Interviewer: The binder covers a patch of strands and loops on a helix-turn-helix transcriptional regulator, a surface that mixes charged, small polar and aromatic side chains.

The target sequence is: MSVDDAVTDEESAGTRRQLVALDRTVAEQADQHAITLESLLAILRSQRLDDRAARMLAIDTATTALVGLRMATDRQRRSMLEPVVGAFARLRSDLRPLERFSELDVQFVEPPATGRALPGEVAHAARAIVRSAVLAVVDAGEARRVRIQWDCDGWNLLVGIRDDGNGELTPHDDSLRPIAERVSALNGVLTVSATPGWGSSLEIRLPLDPPVEPEPLAESVRLTTREREVLHLVASGARNQTIADELGISANTVKFHVSNLLRKTEATTRAELAALAAAR

The starting design, a 71-residue minibinder, is: SLSPEEKAIIESAKAVVTQGENEMEADATEAIKGKFRAKGLVLAAKLAKIDGPEADFILQRVIWLLQDANS

Predicted complex (target, then binder):
Amino acid sequence: MSVDDAVTDEESAGTRRQLVALDRTVAEQADQHAITLESLLAILRSQRLDDRAARMLAIDTATTALVGLRMATDRQRRSMLEPVVGAFARLRSDLRPLERFSELDVQFVEPPATGRALPGEVAHAARAIVRSAVLAVVDAGEARRVRIQWDCDGWNLLVGIRDDGNGELTPHDDSLRPIAERVSALNGVLTVSATPGWGSSLEIRLPLDPPVEPEPLAESVRLTTREREVLHLVASGARNQTIADELGISANTVKFHVSNLLRKTEATTRAELAALAAAR
Amino acid sequence: SLSPEEKAIIESAKAVVTQGENEMEADATEAIKGKFRAKGLVLAAKLAKIDGPEADFILQRVIWLLQDANS
């Protein structure tokens, strides 16, 4: 057996494993959809539920299934490799409406053509980071320009976001929370700098070889330490005042964290949020 | 830390950017654009040699001023 034959056999085995894994994933999704549809039919055919109760339960069932479907699709996408040029083109397309309707001049610095292909999770996080940063700049209404740069040093994706605003951004700003959470989840580094009156800058380093372990559903949603504490208490059925008392914060602050949890988990109700946390 | 010479360059660049942003509109004359193009090129070269975040921020503002002068 030649060295070339051994390498070819190993590559073929790797391809077969990938095809088997994909086929199992498709079958599992089909089974889950069938269970969801059967549940909806049972609810709608029930002679024990009035129309209002059946409608509410069906909406809850469909909403839960849709959230699960979107999380599975996001996880599958994030595990695939993505070329740097394609990830960057997708980002430009995502931001086109903001450029047209916000009067913000968004400048993109083309990434090097010779960079590594990005893991899907890193590419997804980088796009989300830039989108959150641009939206924050637009919402502040103080900058006319933002410069976005992607670069790669072989081991890290380097993201730079610089604006010409008033330079008052701080590392603890609430607008940076989604960014900091994504960076932390990928073992990256976020550096925030500003010069008052002259602009702000975000510098982000994302390792290209993030942890391989799959995350549970709730853990794949990037939550701050405080948000995790609130989520735990919501899952136990605590009301906002009880949560506030236990954590030593105001009820208004708890309401703010619950709102962020709903947004981050794409849950529409507190009950749905509690169900997502309990499924851990 | 910045030397007195480096600080002077940064303050000069801030003044030029402020003036250029006030004077340079879409219909600015070529004489106005040429003035800020010449000043901006000199200042960008000097700023590129200065380490530190303030110099980096001001350099980017000079680059944007140069882009406006060339548009």

How do the two meet?

Designer: The binder's third helix lies across the patch, with its first helix alongside. Nothing here comes from measurement: every structure and every outcome is a prediction. Each round is compared with the baseline, meaning the best design so far.

Interviewer: What does I58V do, in the binder's third helix?

Designer: It ranks better and becomes the baseline. Valine, one carbon smaller than isoleucine, still rests against the target's Trp198. The binder's Phe57 now reaches that tryptophan too, while its Asp56 loses a backbone hydrogen bond to the target's Arg162. The smaller side chain may let its neighbour settle against the ring.

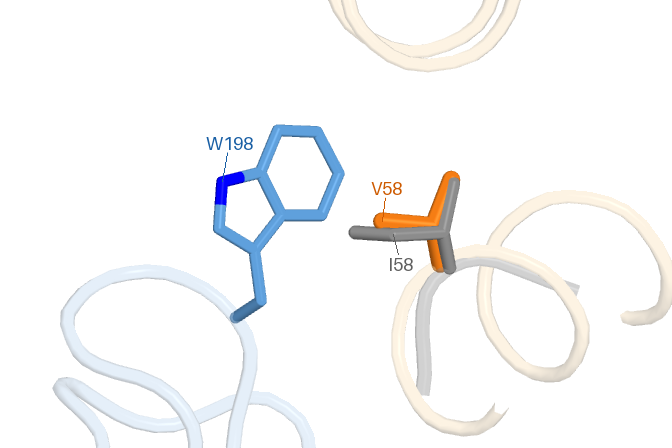
I58V beside the target's Trp198, with the old side chain gray, the new one orange and target residues blue. In every panel, a dashed line is a polar contact in that particular model; the text counts only contacts that most of the models share.

Interviewer: And F57Y, next door?

Designer: The predicted effect is strongly negative. Phe57 lies against the target's Arg162, Ser193 to Thr195 and Trp198 to Ser201, whereas the tyrosine variant has no reliable placement on the target. My inference is that this close fit leaves no room or hydrogen-bond partner for an added hydroxyl. Phenylalanine stays.

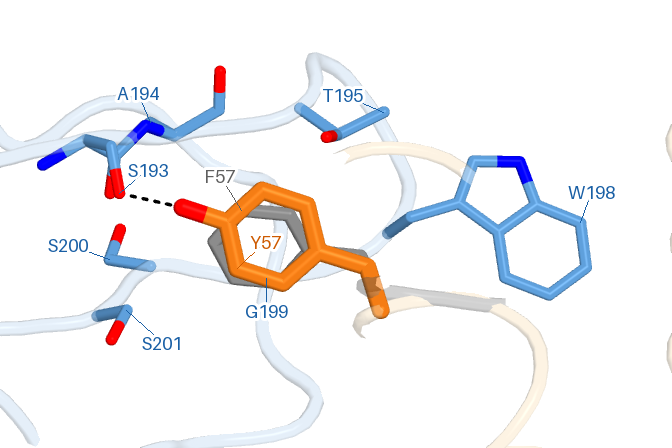
F57Y with the target's Ser193 to Thr195 and Trp198 to Ser201.

Interviewer: What about E54L, near the start of that helix?

Designer: It is expected to hurt, so it is dropped. Glu54 leans on the target's Thr195, which leucine only grazes, and a salt bridge between the binder's Asp56 and the target's Arg162 disappears. Leucine is more hydrophobic, but its branched shape seems less suited to reaching this threonine.

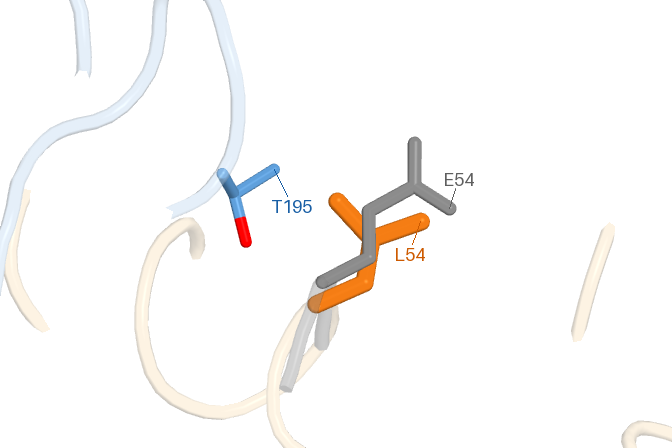
E54L next to the target's Thr195.

Interviewer: How does D68R fare, at the other end of the helix?

Designer: It underperforms in silico. Asp68 forms a salt bridge with the target's Arg145, and the substitution puts a positive charge beside that arginine. Exchanging attraction for repulsion is the likely cost, and the baseline keeps aspartate.

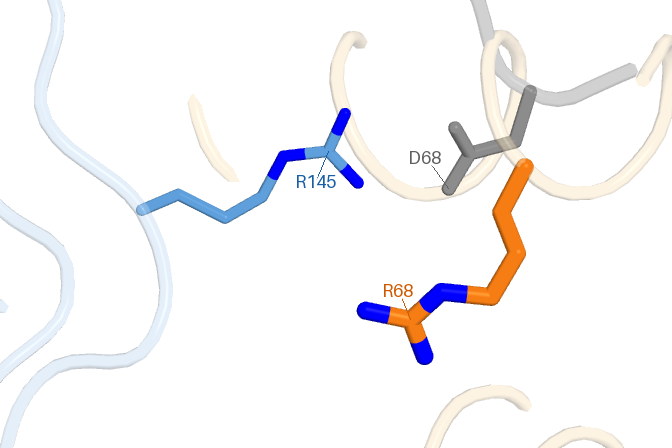
D68R next to the target's Arg145.

Interviewer: Suppose E21D, E54R and D56E come together.

Designer: That combination ranks far worse and is set aside. In the baseline, the binder's Glu21, in the first helix, pairs with the target's Arg144, while Glu54 touches Thr195 and Asp56 pairs with Arg162. The variant changes the reach of both acids that form salt bridges and reverses the charge at 54. No dependable complex emerges, and the loss cannot be assigned to any one change.

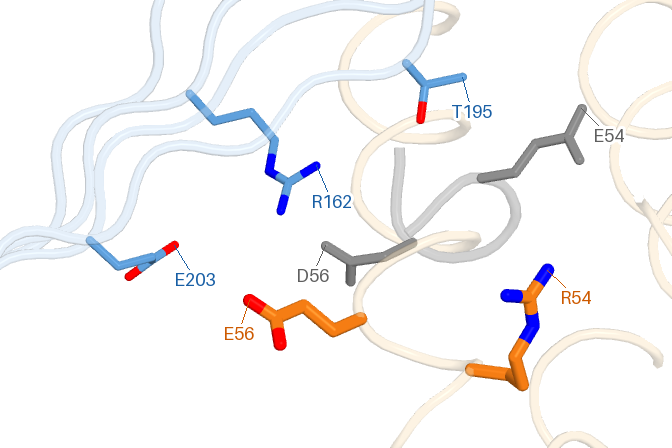
D56E and E54R, overlaid on the earlier design's pose, with the target's Arg162, Thr195 and Glu203.

Interviewer: What happens with K14A, in the first helix?

Designer: It is predicted to be highly deleterious, so lysine stays. Lys14 lies against the target's Trp198, and with alanine the binder's position becomes uncertain. Lysine offers a long hydrocarbon stem and a positive tip, both good partners for an aromatic ring. Alanine has neither, which probably explains the result.

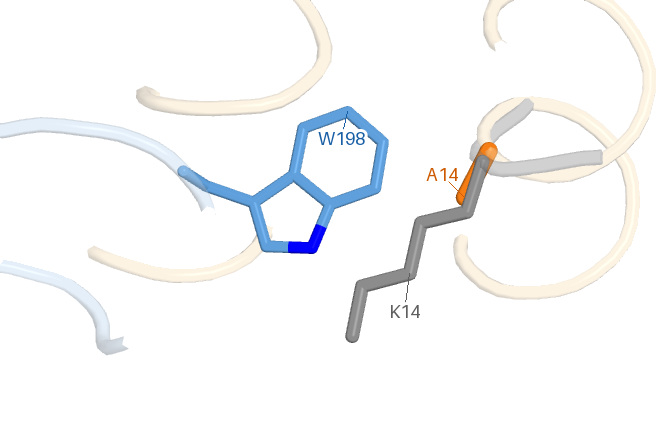
K14A, overlaid on the earlier design's pose, with the target's Trp198.

Interviewer: And V17A with F57Y and R61Q?

Designer: Together they are expected to hurt badly, and none is kept. The binder's Val17, Phe57 and Arg61 all touch the target's Trp198, and Arg61 also meets Asp164. The variant has no trustworthy docked arrangement. Shortening the valine and arginine could uncover the tryptophan, but F57Y is very damaging alone, so this round says little about the other two.

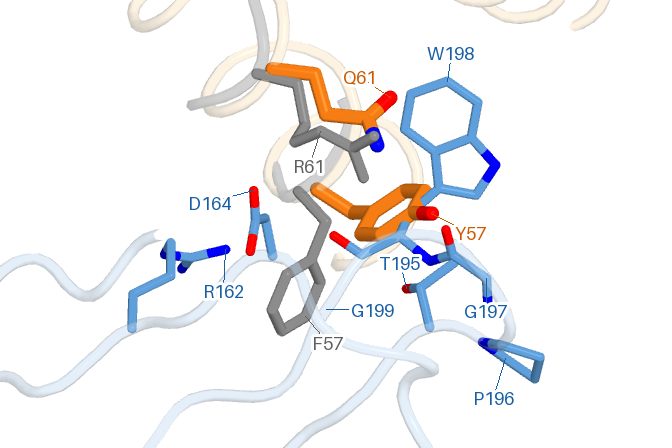
F57Y and R61Q, overlaid on the earlier design's pose, with the target's Arg162, Asp164 and Thr195 to Gly199.

Interviewer: What comes of D56E, F57I and V58I?

Designer: The trio outperforms the baseline in silico and replaces it. Glu56 keeps the salt bridge to the target's Arg162, although it also comes near the like-charged Glu203. Ile57 gives up phenylalanine's contacts with Arg162 and Ser193 but still covers Ala194, Thr195 and Trp198 to Ser201. Position 58 returns to its starting isoleucine, still against Trp198.

Elsewhere, the binder's Pro53 gains contact with the target's Ser193, Gln60 with Arg147, and Trp64 with Val146. A more compact residue at 57 may let the helix seat more fully, though the credit belongs to the set as a whole.

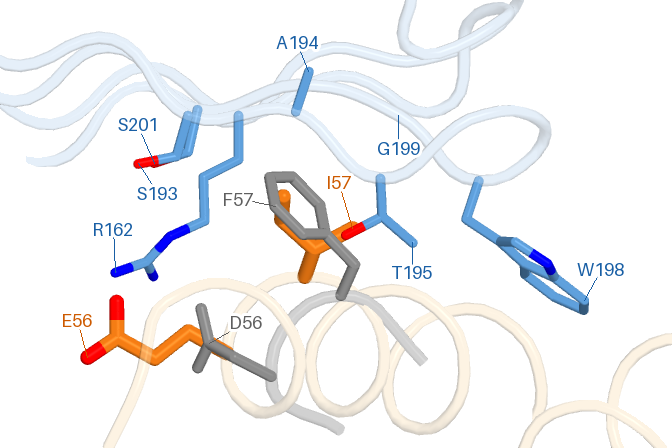
F57I and D56E with the target's Arg162, Ser193 to Thr195, Trp198, Gly199 and Ser201.

Interviewer: What does G34A do in the second helix?

Designer: Its predicted effect is positive, and it joins the baseline. Neither glycine nor alanine makes a lasting contact with the target here, so the interface does not explain the gain. Alanine favors a helical backbone more than glycine does and may steady the binder's own fold.

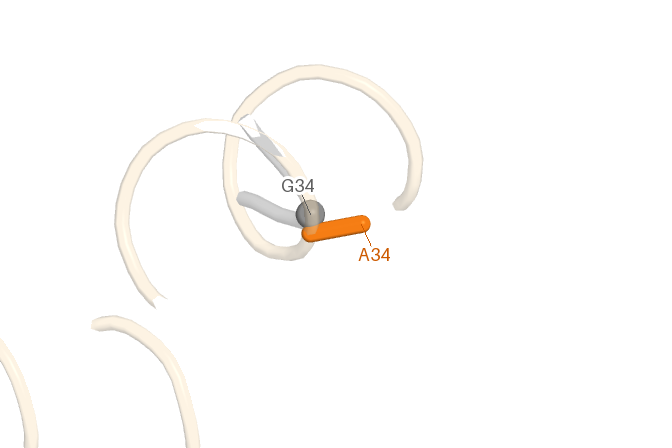
G34A, with no target residue near enough to be drawn.

Interviewer: And M24L, in the first helix?

Designer: That is predicted to be neutral, and the baseline retains methionine. Neither residue engages the target consistently. Both are hydrophobic and similar in size, so they probably serve the binder about equally.

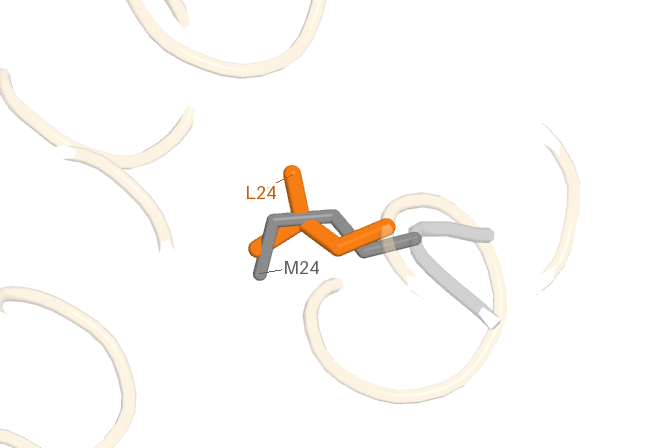
M24L, with no target residue close enough to show.

Interviewer: How about D27N, in a loop of the binder?

Designer: It ranks about the same and is not adopted. Asparagine removes the negative charge while preserving the shape. Neither side chain has a steady partner on the target, so the charge appears to matter little here.

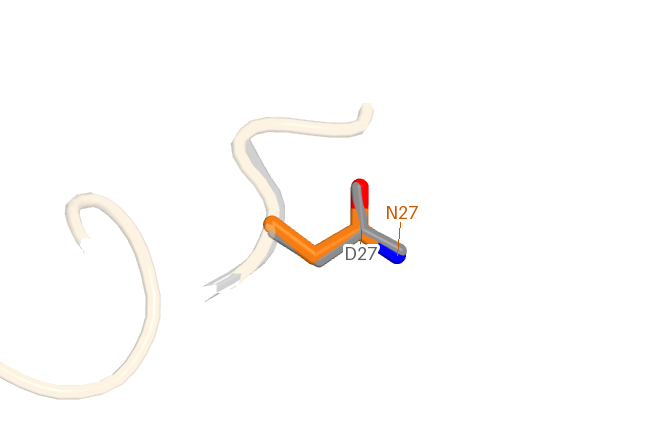
D27N, with no target residue within drawing range.

Interviewer: What do K14E, E54D and W64Y do as a group?

Designer: They underperform by a wide margin, leaving the baseline unchanged. The binder's Lys14 normally meets the target's Trp198, and Glu54 meets Thr195. Trp64 hydrogen-bonds to the target's Gln107 and spreads over Arg145, Val146, Arg147, Asp163 and Asp164. Tyrosine offers a smaller ring, aspartate a shorter reach, and glutamate the opposite charge beside Trp198. Any of these might contribute, and the variant yields no credible pose to tell them apart.

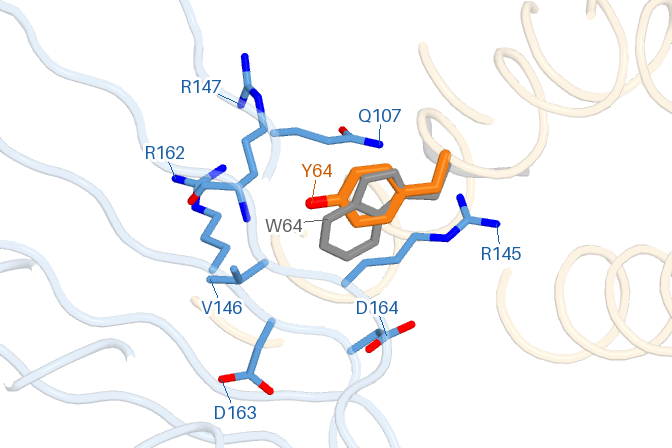
W64Y, overlaid on the earlier design's pose, with the target's Gln107, Arg145 to Arg147 and Arg162 to Asp164.

Interviewer: And K14E alongside P53V and Q60E?

Designer: This set ranks much worse and is discarded. Besides changing Lys14, it replaces Pro53, which sits on the target's Ser193, and Gln60, which lies along Arg162. An acid near that arginine sounds attractive, but the prediction cannot settle where the binder sits. Every variant lacking Lys14 fares badly, which fits a need for lysine beside Trp198, although only K14A tests that position alone.

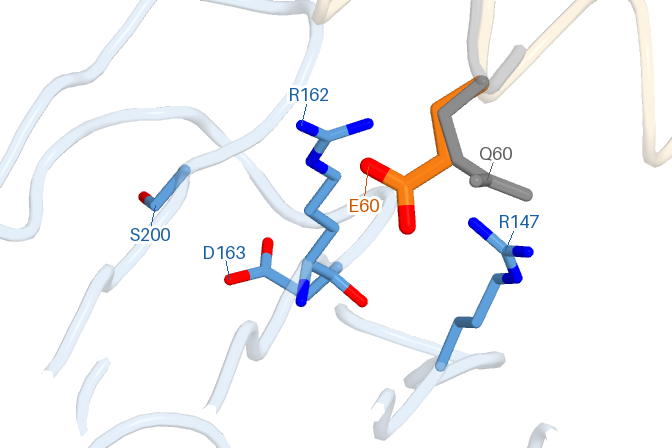
Q60E, overlaid on the earlier design's pose, with the target's Arg147, Arg162, Asp163 and Ser200.

Interviewer: What about I57L?

Designer: It is predicted to be deleterious, so isoleucine remains. Leucine still touches the target's Thr195, Trp198, Gly199 and Ser200, but loses Ala194 and Ser201. The two side chains have the same atoms and differ in where they branch, which suggests that this site responds to shape as well as hydrophobicity.

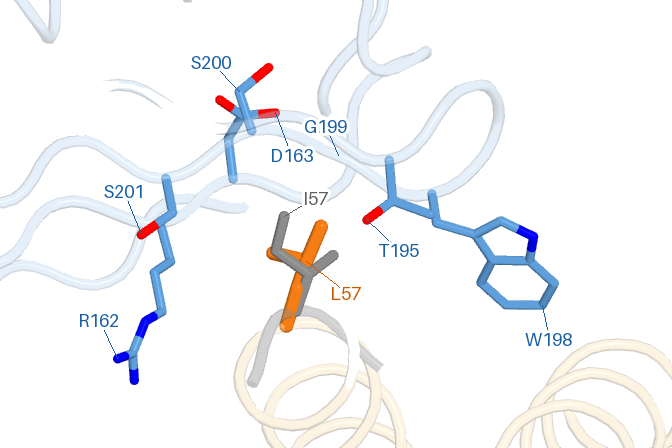
I57L with the target's Arg162, Asp163, Thr195 and Trp198 to Ser201.

Interviewer: How do T18L, E56D and D68Y turn out?

Designer: The predicted effect is very negative, and the baseline stands. The binder's Thr18 only brushes the target's Trp198, while Glu56 and Asp68 form salt bridges with Arg162 and Arg145. The variant has no convincing placement. Losing the charge at 68 is a plausible cause, as is extra bulk at 18. Aspartate at 56 pairs with Arg162 in earlier designs, so it is a less obvious suspect, but nothing isolates the cause.

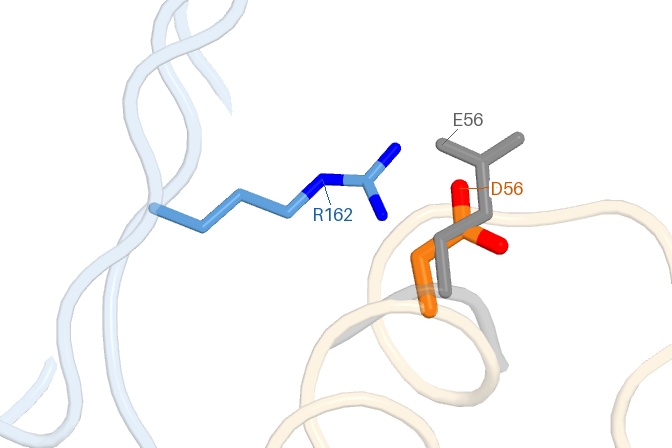
E56D, overlaid on the earlier design's pose, with the target's Arg162.

Interviewer: And E21N, in the first helix?

Designer: It is predicted to make no real difference, and glutamate stays. Glu21 pairs with the target's Arg144 in the starting design, but in the current baseline it has no persistent target contact, and neither does asparagine. There seems to be no salt bridge left to lose.

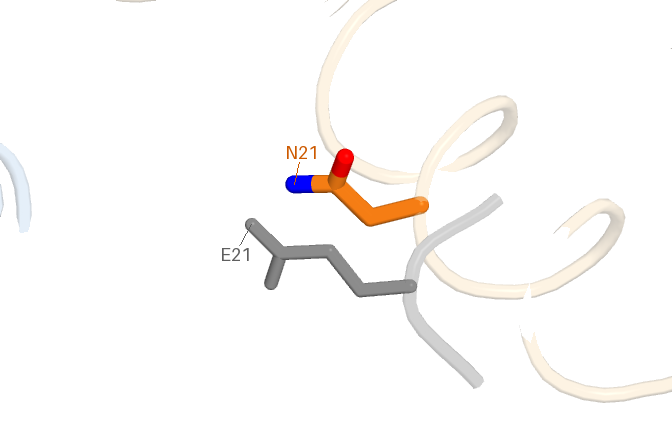
E21N, with no target residue near enough to appear.

Interviewer: Which design comes out best overall?

Designer: The one carrying D56E, F57I and G34A, with position 58 back at isoleucine. It ranks far better than the start, and its interface is predicted with confidence.

Its sequence is: SLSPEEKAIIESAKAVVTQGENEMEADATEAIKAKFRAKGLVLAAKLAKIDGPEAEIILQRVIWLLQDANS

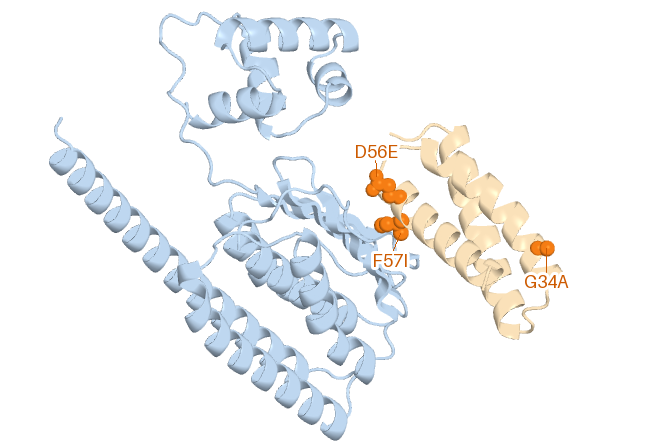
The whole final complex, with the target pale blue, the binder pale orange and side chains that differ from the start as orange spheres.

Interviewer: So what does this target want from a binder?

Designer: The predictions favor surrounding the target's Trp198 with the binder's Lys14, Val17, Ile57, Ile58 and Arg61, the last also hydrogen-bonding to that tryptophan's backbone. Position 14 appears to need a long, positive side chain, while 58 accepts valine or isoleucine. At 57 they favor a closely fitting hydrophobic residue, with isoleucine ahead of leucine and phenylalanine far ahead of tyrosine.

They also favor acids at binder positions 56 and 68, facing the target's Arg162 and Arg145, and glutamate at 54 against Thr195. Trp64 supplies a broad aromatic surface and joins Gln67 in hydrogen-bonding to the target's Gln107, while Pro53 and Gln60 add packing, though none of these four is tested alone. Away from the interface, alanine is preferred to glycine at 34.

The changes to avoid, on these predictions, are removing Lys14, putting tyrosine or leucine at 57, putting leucine at 54, and placing a positive charge opposite the target's Arg145.